# Side-chain variants of a nanobody against the toxin RelE

A phenylalanine on a helix of the addiction module toxin RelE is the most distinctive residue of the site considered here. An arginine and a tyrosine precede it, and neighbouring strands and a loop complete the surface. The binder is a nanobody (VHH). All structures and binding outcomes described here come from prediction, and none has been measured.

Target sequence: MRVISKATLVEFWLRHPASRQALQTWFEDAHHAQWKTPQDIKLRYASASFVAANRVVFNIKGNEFRLVVAVAYRFEALYIKFVGTHAQYDAIDAATVENQP

Starting nanobody: DVQLVESGGGLVQPGGSLRLSCAASGFTFSTYVMGWFRQAPGKEREFIGAIDFTGIATYYAVSEKGRFTISRDNSKNTLYLQMNSLRPEDTAVYYCAASKDPDVSEKPEDWDYWGQGTLVTVSS

Residues are numbered sequentially along each chain, not by an antibody scheme. In the starting model, that phenylalanine, RelE Phe75, is surrounded by nanobody Val33 of CDR1, Asp52, Ala57 and Tyr59 of CDR2, and Val104 of CDR3. RelE Tyr79 meets the nanobody's Asp52, Phe53 and Pro102, while RelE Arg2 and Arg74 form salt bridges with nanobody Asp52 and Glu106, respectively. Each variant carries one swap in the nanobody and is compared with the current lead, which at first is the starting design.

(1) Asp103 to Gln, in CDR3, leaves predicted binding about the same. The aspartate rests against RelE Ala72 and Tyr73 and hydrogen-bonds to the backbone of Tyr73 and Arg74. Glutamine instead contacts RelE Asn54 and bonds to the target backbone at Val71, while nanobody Asp101 loses its hydrogen bond to Asn54. One polar arrangement seems to substitute for another, and the swap is not kept.

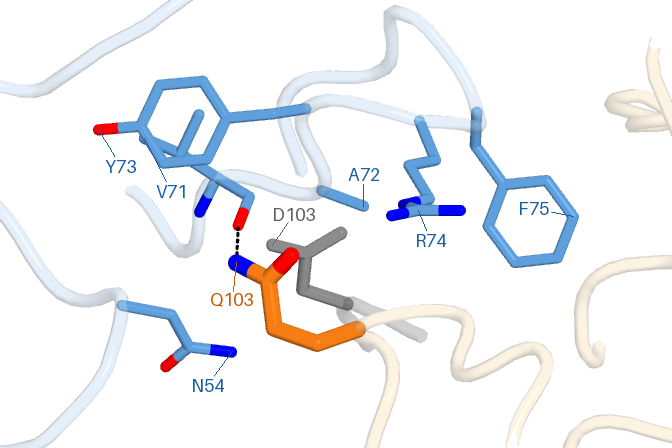
Asp103 to Gln, with the old side chain in gray, the new one in orange, and RelE residues including Asn54, Val71, Tyr73 and Arg74 in blue. Only one of the repeated predictions is pictured each time, with dashes for its possible hydrogen bonds; a bond that most other predictions lack is treated as absent in the text.

(2) With Val33 to Ala, in CDR1, the modelled interface improves. Both side chains touch RelE Phe75, but nanobody Thr54 and Ile56 now also reach RelE Ile4. The smaller residue may let the aromatic ring settle in a way that brings CDR2 closer to the target strand. This variant becomes the current lead.

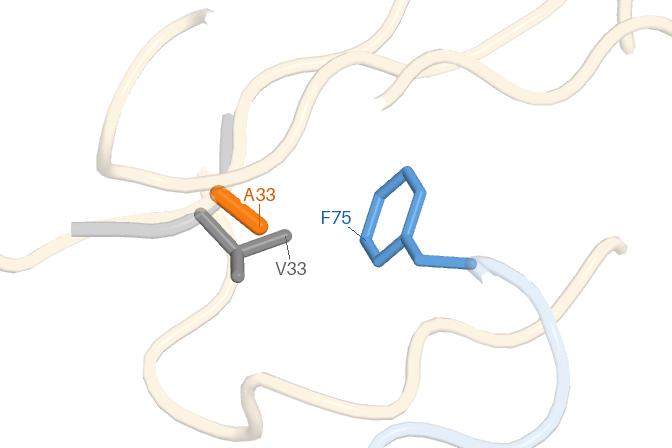
Val33 to Ala beside RelE Phe75.

(3) Asp52 to Trp, in CDR2, is predicted to diminish binding sharply. The aspartate lies against RelE Phe75 and Tyr79 and hydrogen-bonds to the latter. With tryptophan the nanobody cannot be placed reliably, so its new contacts are unknown. An indole is probably too large for this space and unable to reproduce the carboxylate's bond.

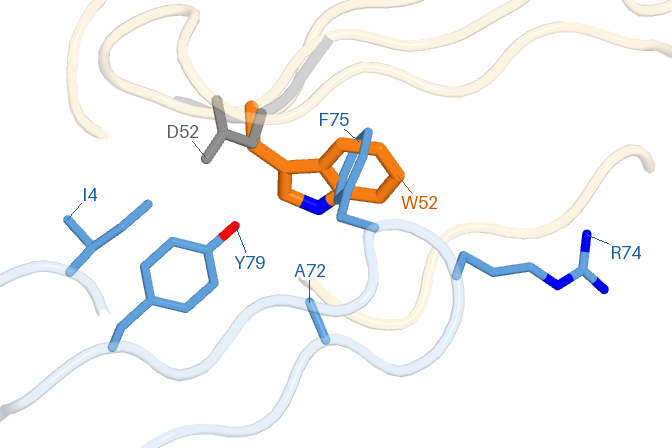
Asp52 to Trp, superimposed on the earlier design's pose, with RelE Ile4, Phe75 and Tyr79.

(4) Swapping Ile51 to Tyr, also in CDR2, makes the modelled interaction much weaker. The isoleucine only grazes RelE Phe75, yet the variant yields no dependable binding geometry. So slight a contact cannot explain the loss. The residue may instead support the loop from within the nanobody, where a tyrosine would fit poorly.

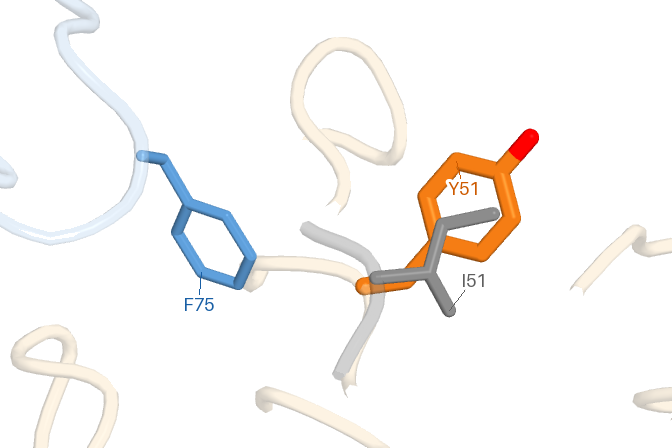
Ile51 to Tyr, superimposed on the earlier design's pose, near RelE Phe75.

(5) On changing Asp103 to Trp, the modelled interface deteriorates severely. No trustworthy arrangement emerges to replace the aspartate's hydrogen bonds to the backbone of RelE Tyr73 and Arg74. Since glutamine is tolerated, the loss of charge is unlikely to be the whole cause. The position seems to need a polar group of moderate size.

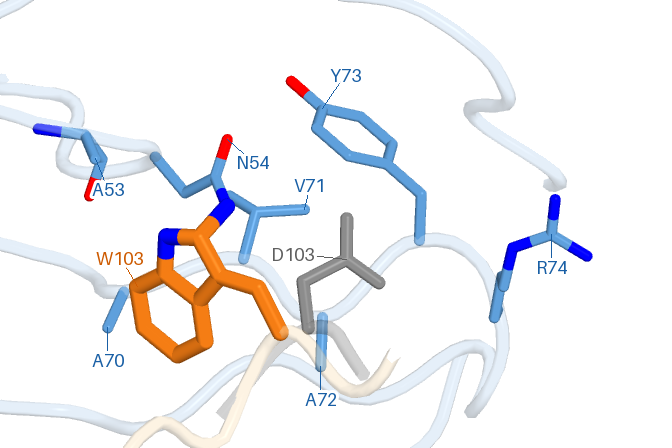
Asp103 to Trp with RelE Asn54 and the stretch from Ala70 to Arg74.

(6) Val104 to Met, in CDR3, greatly weakens the modelled interaction. Valine sits against RelE Phe75, whereas the methionine variant's placement is too uncertain for contacts to be assigned. A plausible reading is that the longer side chain finds too little room beside the ring.

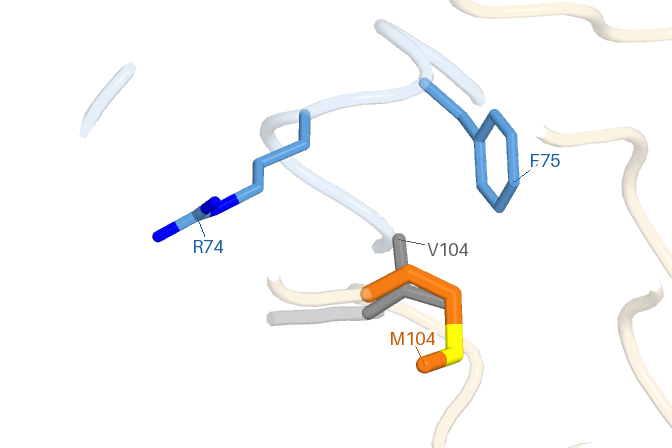
Val104 to Met next to RelE Arg74 and Phe75.

(7) Ala57 to Phe, in CDR2, has little effect on predicted binding. Alanine touches only RelE Phe75, while phenylalanine also reaches the target's Arg2, Ile4 and Ala77. However, nanobody Thr54 loses its contact with Ile4, and its neighbour Ile56 loses both Arg2 and Ile4. The ring appears to take over surface that the loop already covers, and the current lead keeps alanine.

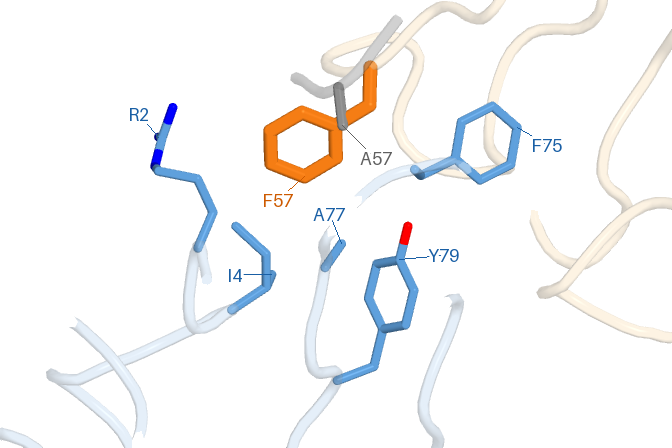
Ala57 to Phe among RelE Arg2, Ile4, Phe75 and Ala77.

(8) Pro102 to Ile, in CDR3, is predicted to boost binding. Proline merely brushes RelE Ala72, Phe75 and Tyr79, whereas isoleucine makes fuller contact with Ala70 and Tyr79 on the target's strands. This nonpolar packing seems to outweigh two losses, the contact of nanobody Thr54 with RelE Ile4 and the hydrogen bond from nanobody Asp101 to RelE Asn54. Removing proline's backbone constraint may also help. The current lead now carries Ala33 and Ile102.

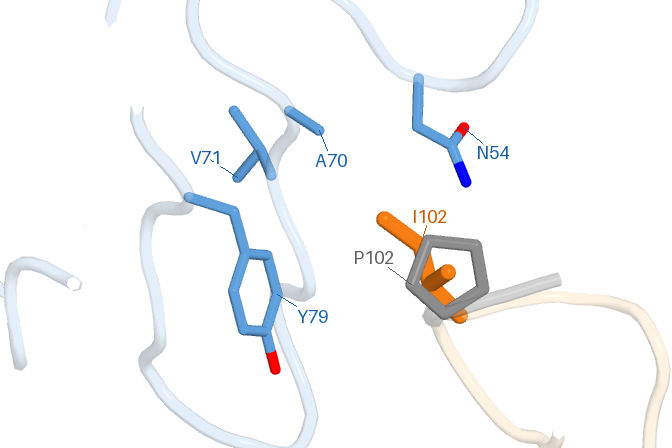
Pro102 to Ile with RelE Asn54, Ala70, Val71 and Tyr79.

(9) With Phe53 to Trp, in CDR2, the modelled interaction gets weaker. Either ring leans on RelE Tyr79, so the contacts do not account for the difference. The larger indole gains no new partner and may simply be harder to accommodate.

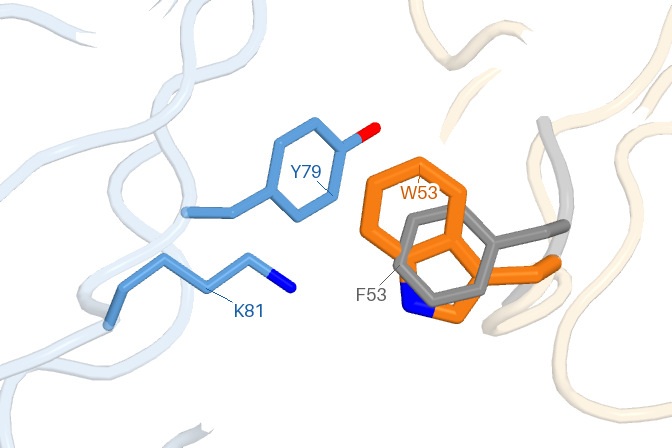
Phe53 to Trp beside RelE Tyr79 and Lys81.

(10) Ile102 to Val leaves the modelled interface about as good as before. Packing against RelE Ala70 and Tyr79 gives way to glancing contacts with these and with the target's Asn54, Val71, Ala72 and Phe75. The advantage over proline may therefore owe more to having a branched, nonpolar residue with an ordinary backbone than to any one contact. Isoleucine stays.

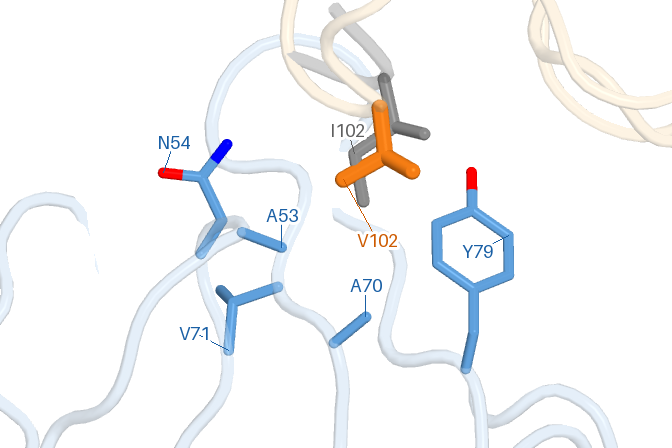
Ile102 to Val near RelE Asn54, Ala70, Val71 and Tyr79.

(11) Ile51 to Leu is predicted to diminish binding. Both isomers make only marginal contact with RelE Phe75, and the interface offers no explanation. Taken with the tyrosine variant, the result suggests that isoleucine's particular shape matters to the nanobody's own packing beneath CDR2.

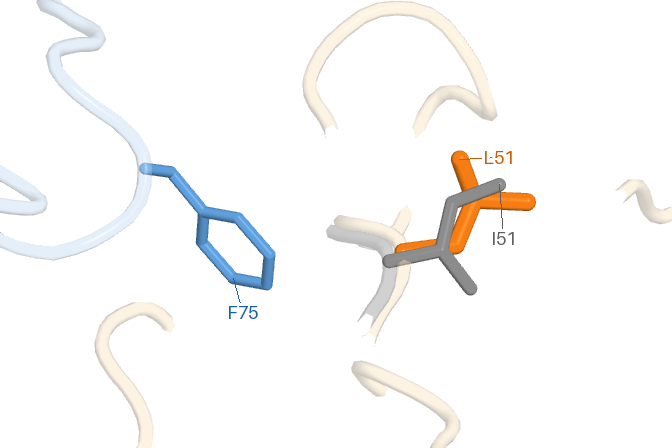
Ile51 to Leu near RelE Phe75.

(12) After the swap of Phe53 to Met, predicted binding is essentially unchanged. Methionine preserves the contact with RelE Tyr79. Elsewhere, nanobody Asp101 regains its bond to RelE Asn54 and nanobody Val104 reaches RelE Arg74, while Ile102 in the same loop slips off RelE Ala70. An aromatic ring thus appears dispensable here, although the current lead retains phenylalanine.

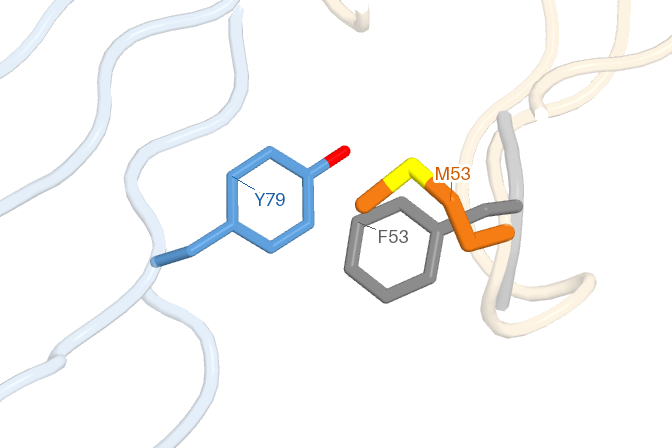
Phe53 to Met beside RelE Tyr79.

(13) Thr54 to Leu, in CDR2, makes no clear difference to the modelled interaction. Leucine keeps threonine's contact with RelE Tyr79 and adds one with RelE Ile4, but nanobody Ile102 no longer rests on RelE Ala70. The gain and the loss may cancel, and the swap is not carried forward.

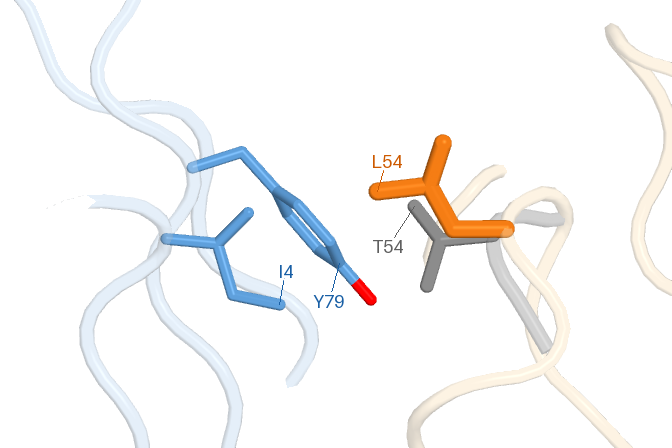
Nanobody Thr54 to Leu with RelE Ile4 and Tyr79.

(14) With Val104 to Ala, the modelled interaction gets stronger. Alanine still touches RelE Phe75, and the surrounding loop gains polar contacts. Nanobody Asp103 adds a salt bridge and a hydrogen bond from its own backbone to RelE Arg74, and nanobody Asp101 bonds again to RelE Asn54. A smaller side chain probably lets CDR3 approach more closely, which also fits the poor result with methionine. Ala104 joins Ala33 and Ile102 in the current lead.

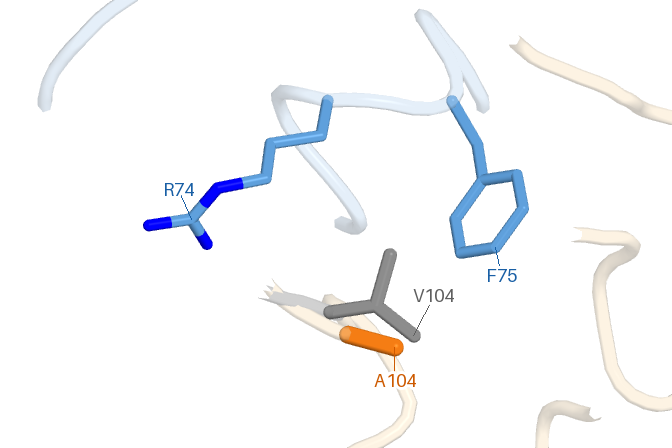
Val104 to Ala next to RelE Arg74 and Phe75.

(15) On swapping Ile56 to Asp, in CDR2, the modelled interface deteriorates. Isoleucine covers RelE Arg2 and Ile4. Aspartate stays against Arg2 and bonds to it through its own backbone, but forms no salt bridge and gives up Ile4, while nanobody Thr54 parts from RelE Tyr79. Despite the nearby positive charge, this patch seems better served by a nonpolar side chain.

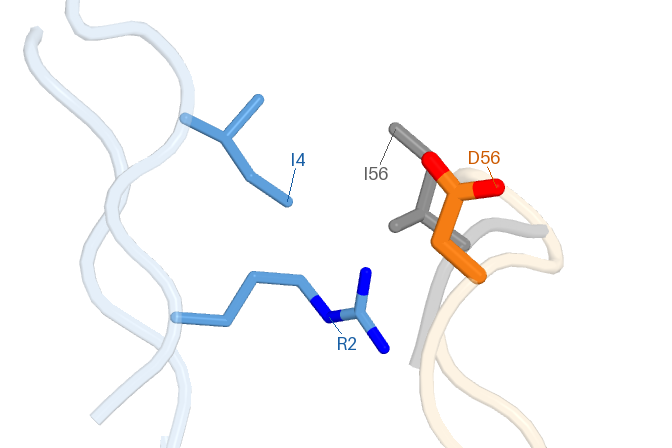
Ile56 to Asp with RelE Arg2 and Ile4.

(16) Ala57 to Pro is predicted to diminish binding greatly. The contact with RelE Phe75 survives, but nanobody Asp52 and Thr54 lose their packing against RelE Tyr79, and nanobody Ile56 leaves RelE Ile4. Because the much larger phenylalanine is tolerated, size is an unlikely cause. Proline's restricted backbone and missing amide hydrogen more probably distort CDR2.

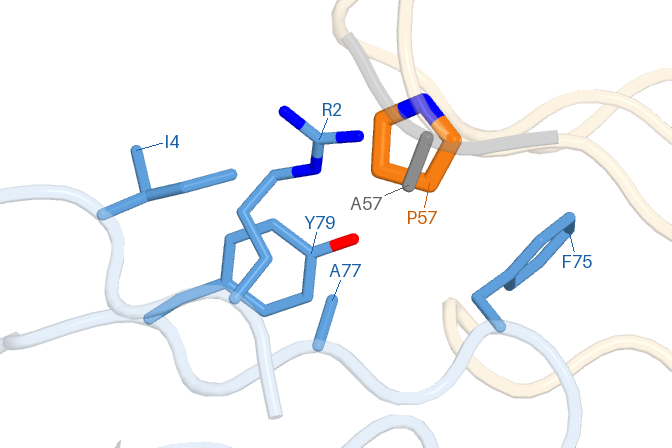
Ala57 to Pro among RelE Arg2, Ile4, Phe75 and Tyr79.

(17) Asp52 to Ile makes the modelled interaction far weaker. Isoleucine still lies against RelE Phe75 and Tyr79, but its side chain cannot hydrogen-bond to the tyrosine. Nanobody Thr54 bonds to Tyr79 instead, and the backbone of nanobody Ile56 bonds to RelE Arg2, yet the nanobody's Ala33 and Ile102 lose their packing with Phe75 and Tyr79, respectively. Together with the tryptophan variant, this suggests that a compact hydrogen-bond acceptor here helps seat the loops around both rings.

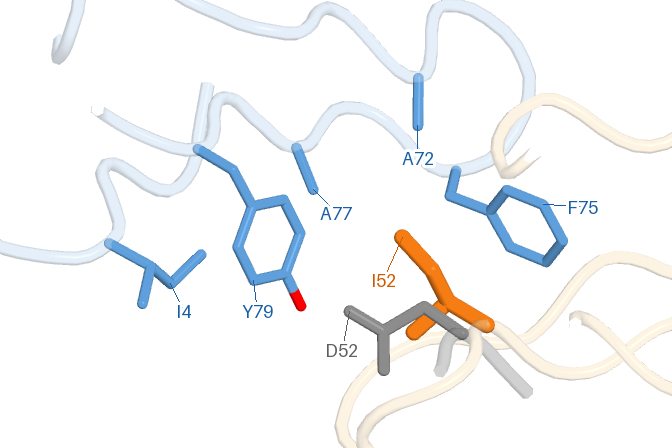
Asp52 to Ile with RelE Ile4, Ala72, Phe75 and Tyr79.

The best design overall is variant 14, which combines Val33 to Ala, Pro102 to Ile and Val104 to Ala. Its predicted binding is far stronger than that of the starting nanobody, and its interface is modelled with confidence.

Final nanobody: DVQLVESGGGLVQPGGSLRLSCAASGFTFSTYAMGWFRQAPGKEREFIGAIDFTGIATYYAVSEKGRFTISRDNSKNTLYLQMNSLRPEDTAVYYCAASKDIDASEKPEDWDYWGQGTLVTVSS

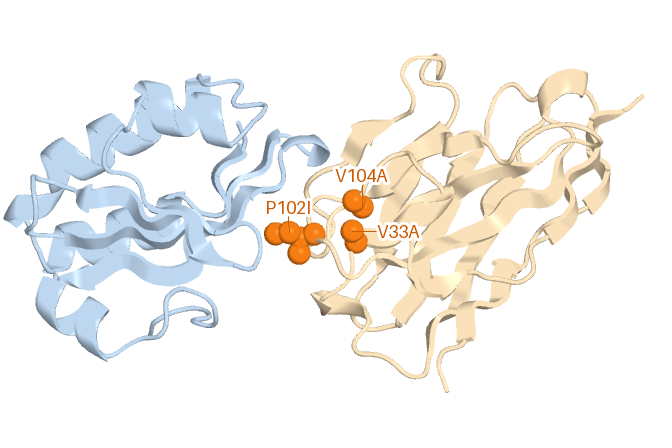
The whole final complex, with RelE in pale blue, the nanobody in pale orange, and the side chains that differ from the start as orange spheres.

The predictions favor a binder that surrounds RelE Phe75 mainly with small side chains. Nanobody alanines 33, 50, 57 and 104 line the ring together with Asp52 and Tyr59, and alanine is preferred to valine at both 33 and 104. RelE Tyr79 is best met by a hydrogen bond from nanobody Asp52, supported by phenylalanine or methionine at 53, threonine or leucine at 54, and isoleucine or valine at 102. Beyond the two rings, the models favor nonpolar Ile56 over RelE Arg2 and Ile4, and a polar residue at nanobody position 103 that can bond to the target backbone, with aspartate also pairing with RelE Arg74. On the nanobody, they disfavor tryptophan at 52, 53 or 103, isoleucine at 52, methionine at 104, aspartate at 56 and proline at 57, as well as leucine or tyrosine in place of Ile51, even though that residue scarcely meets the target.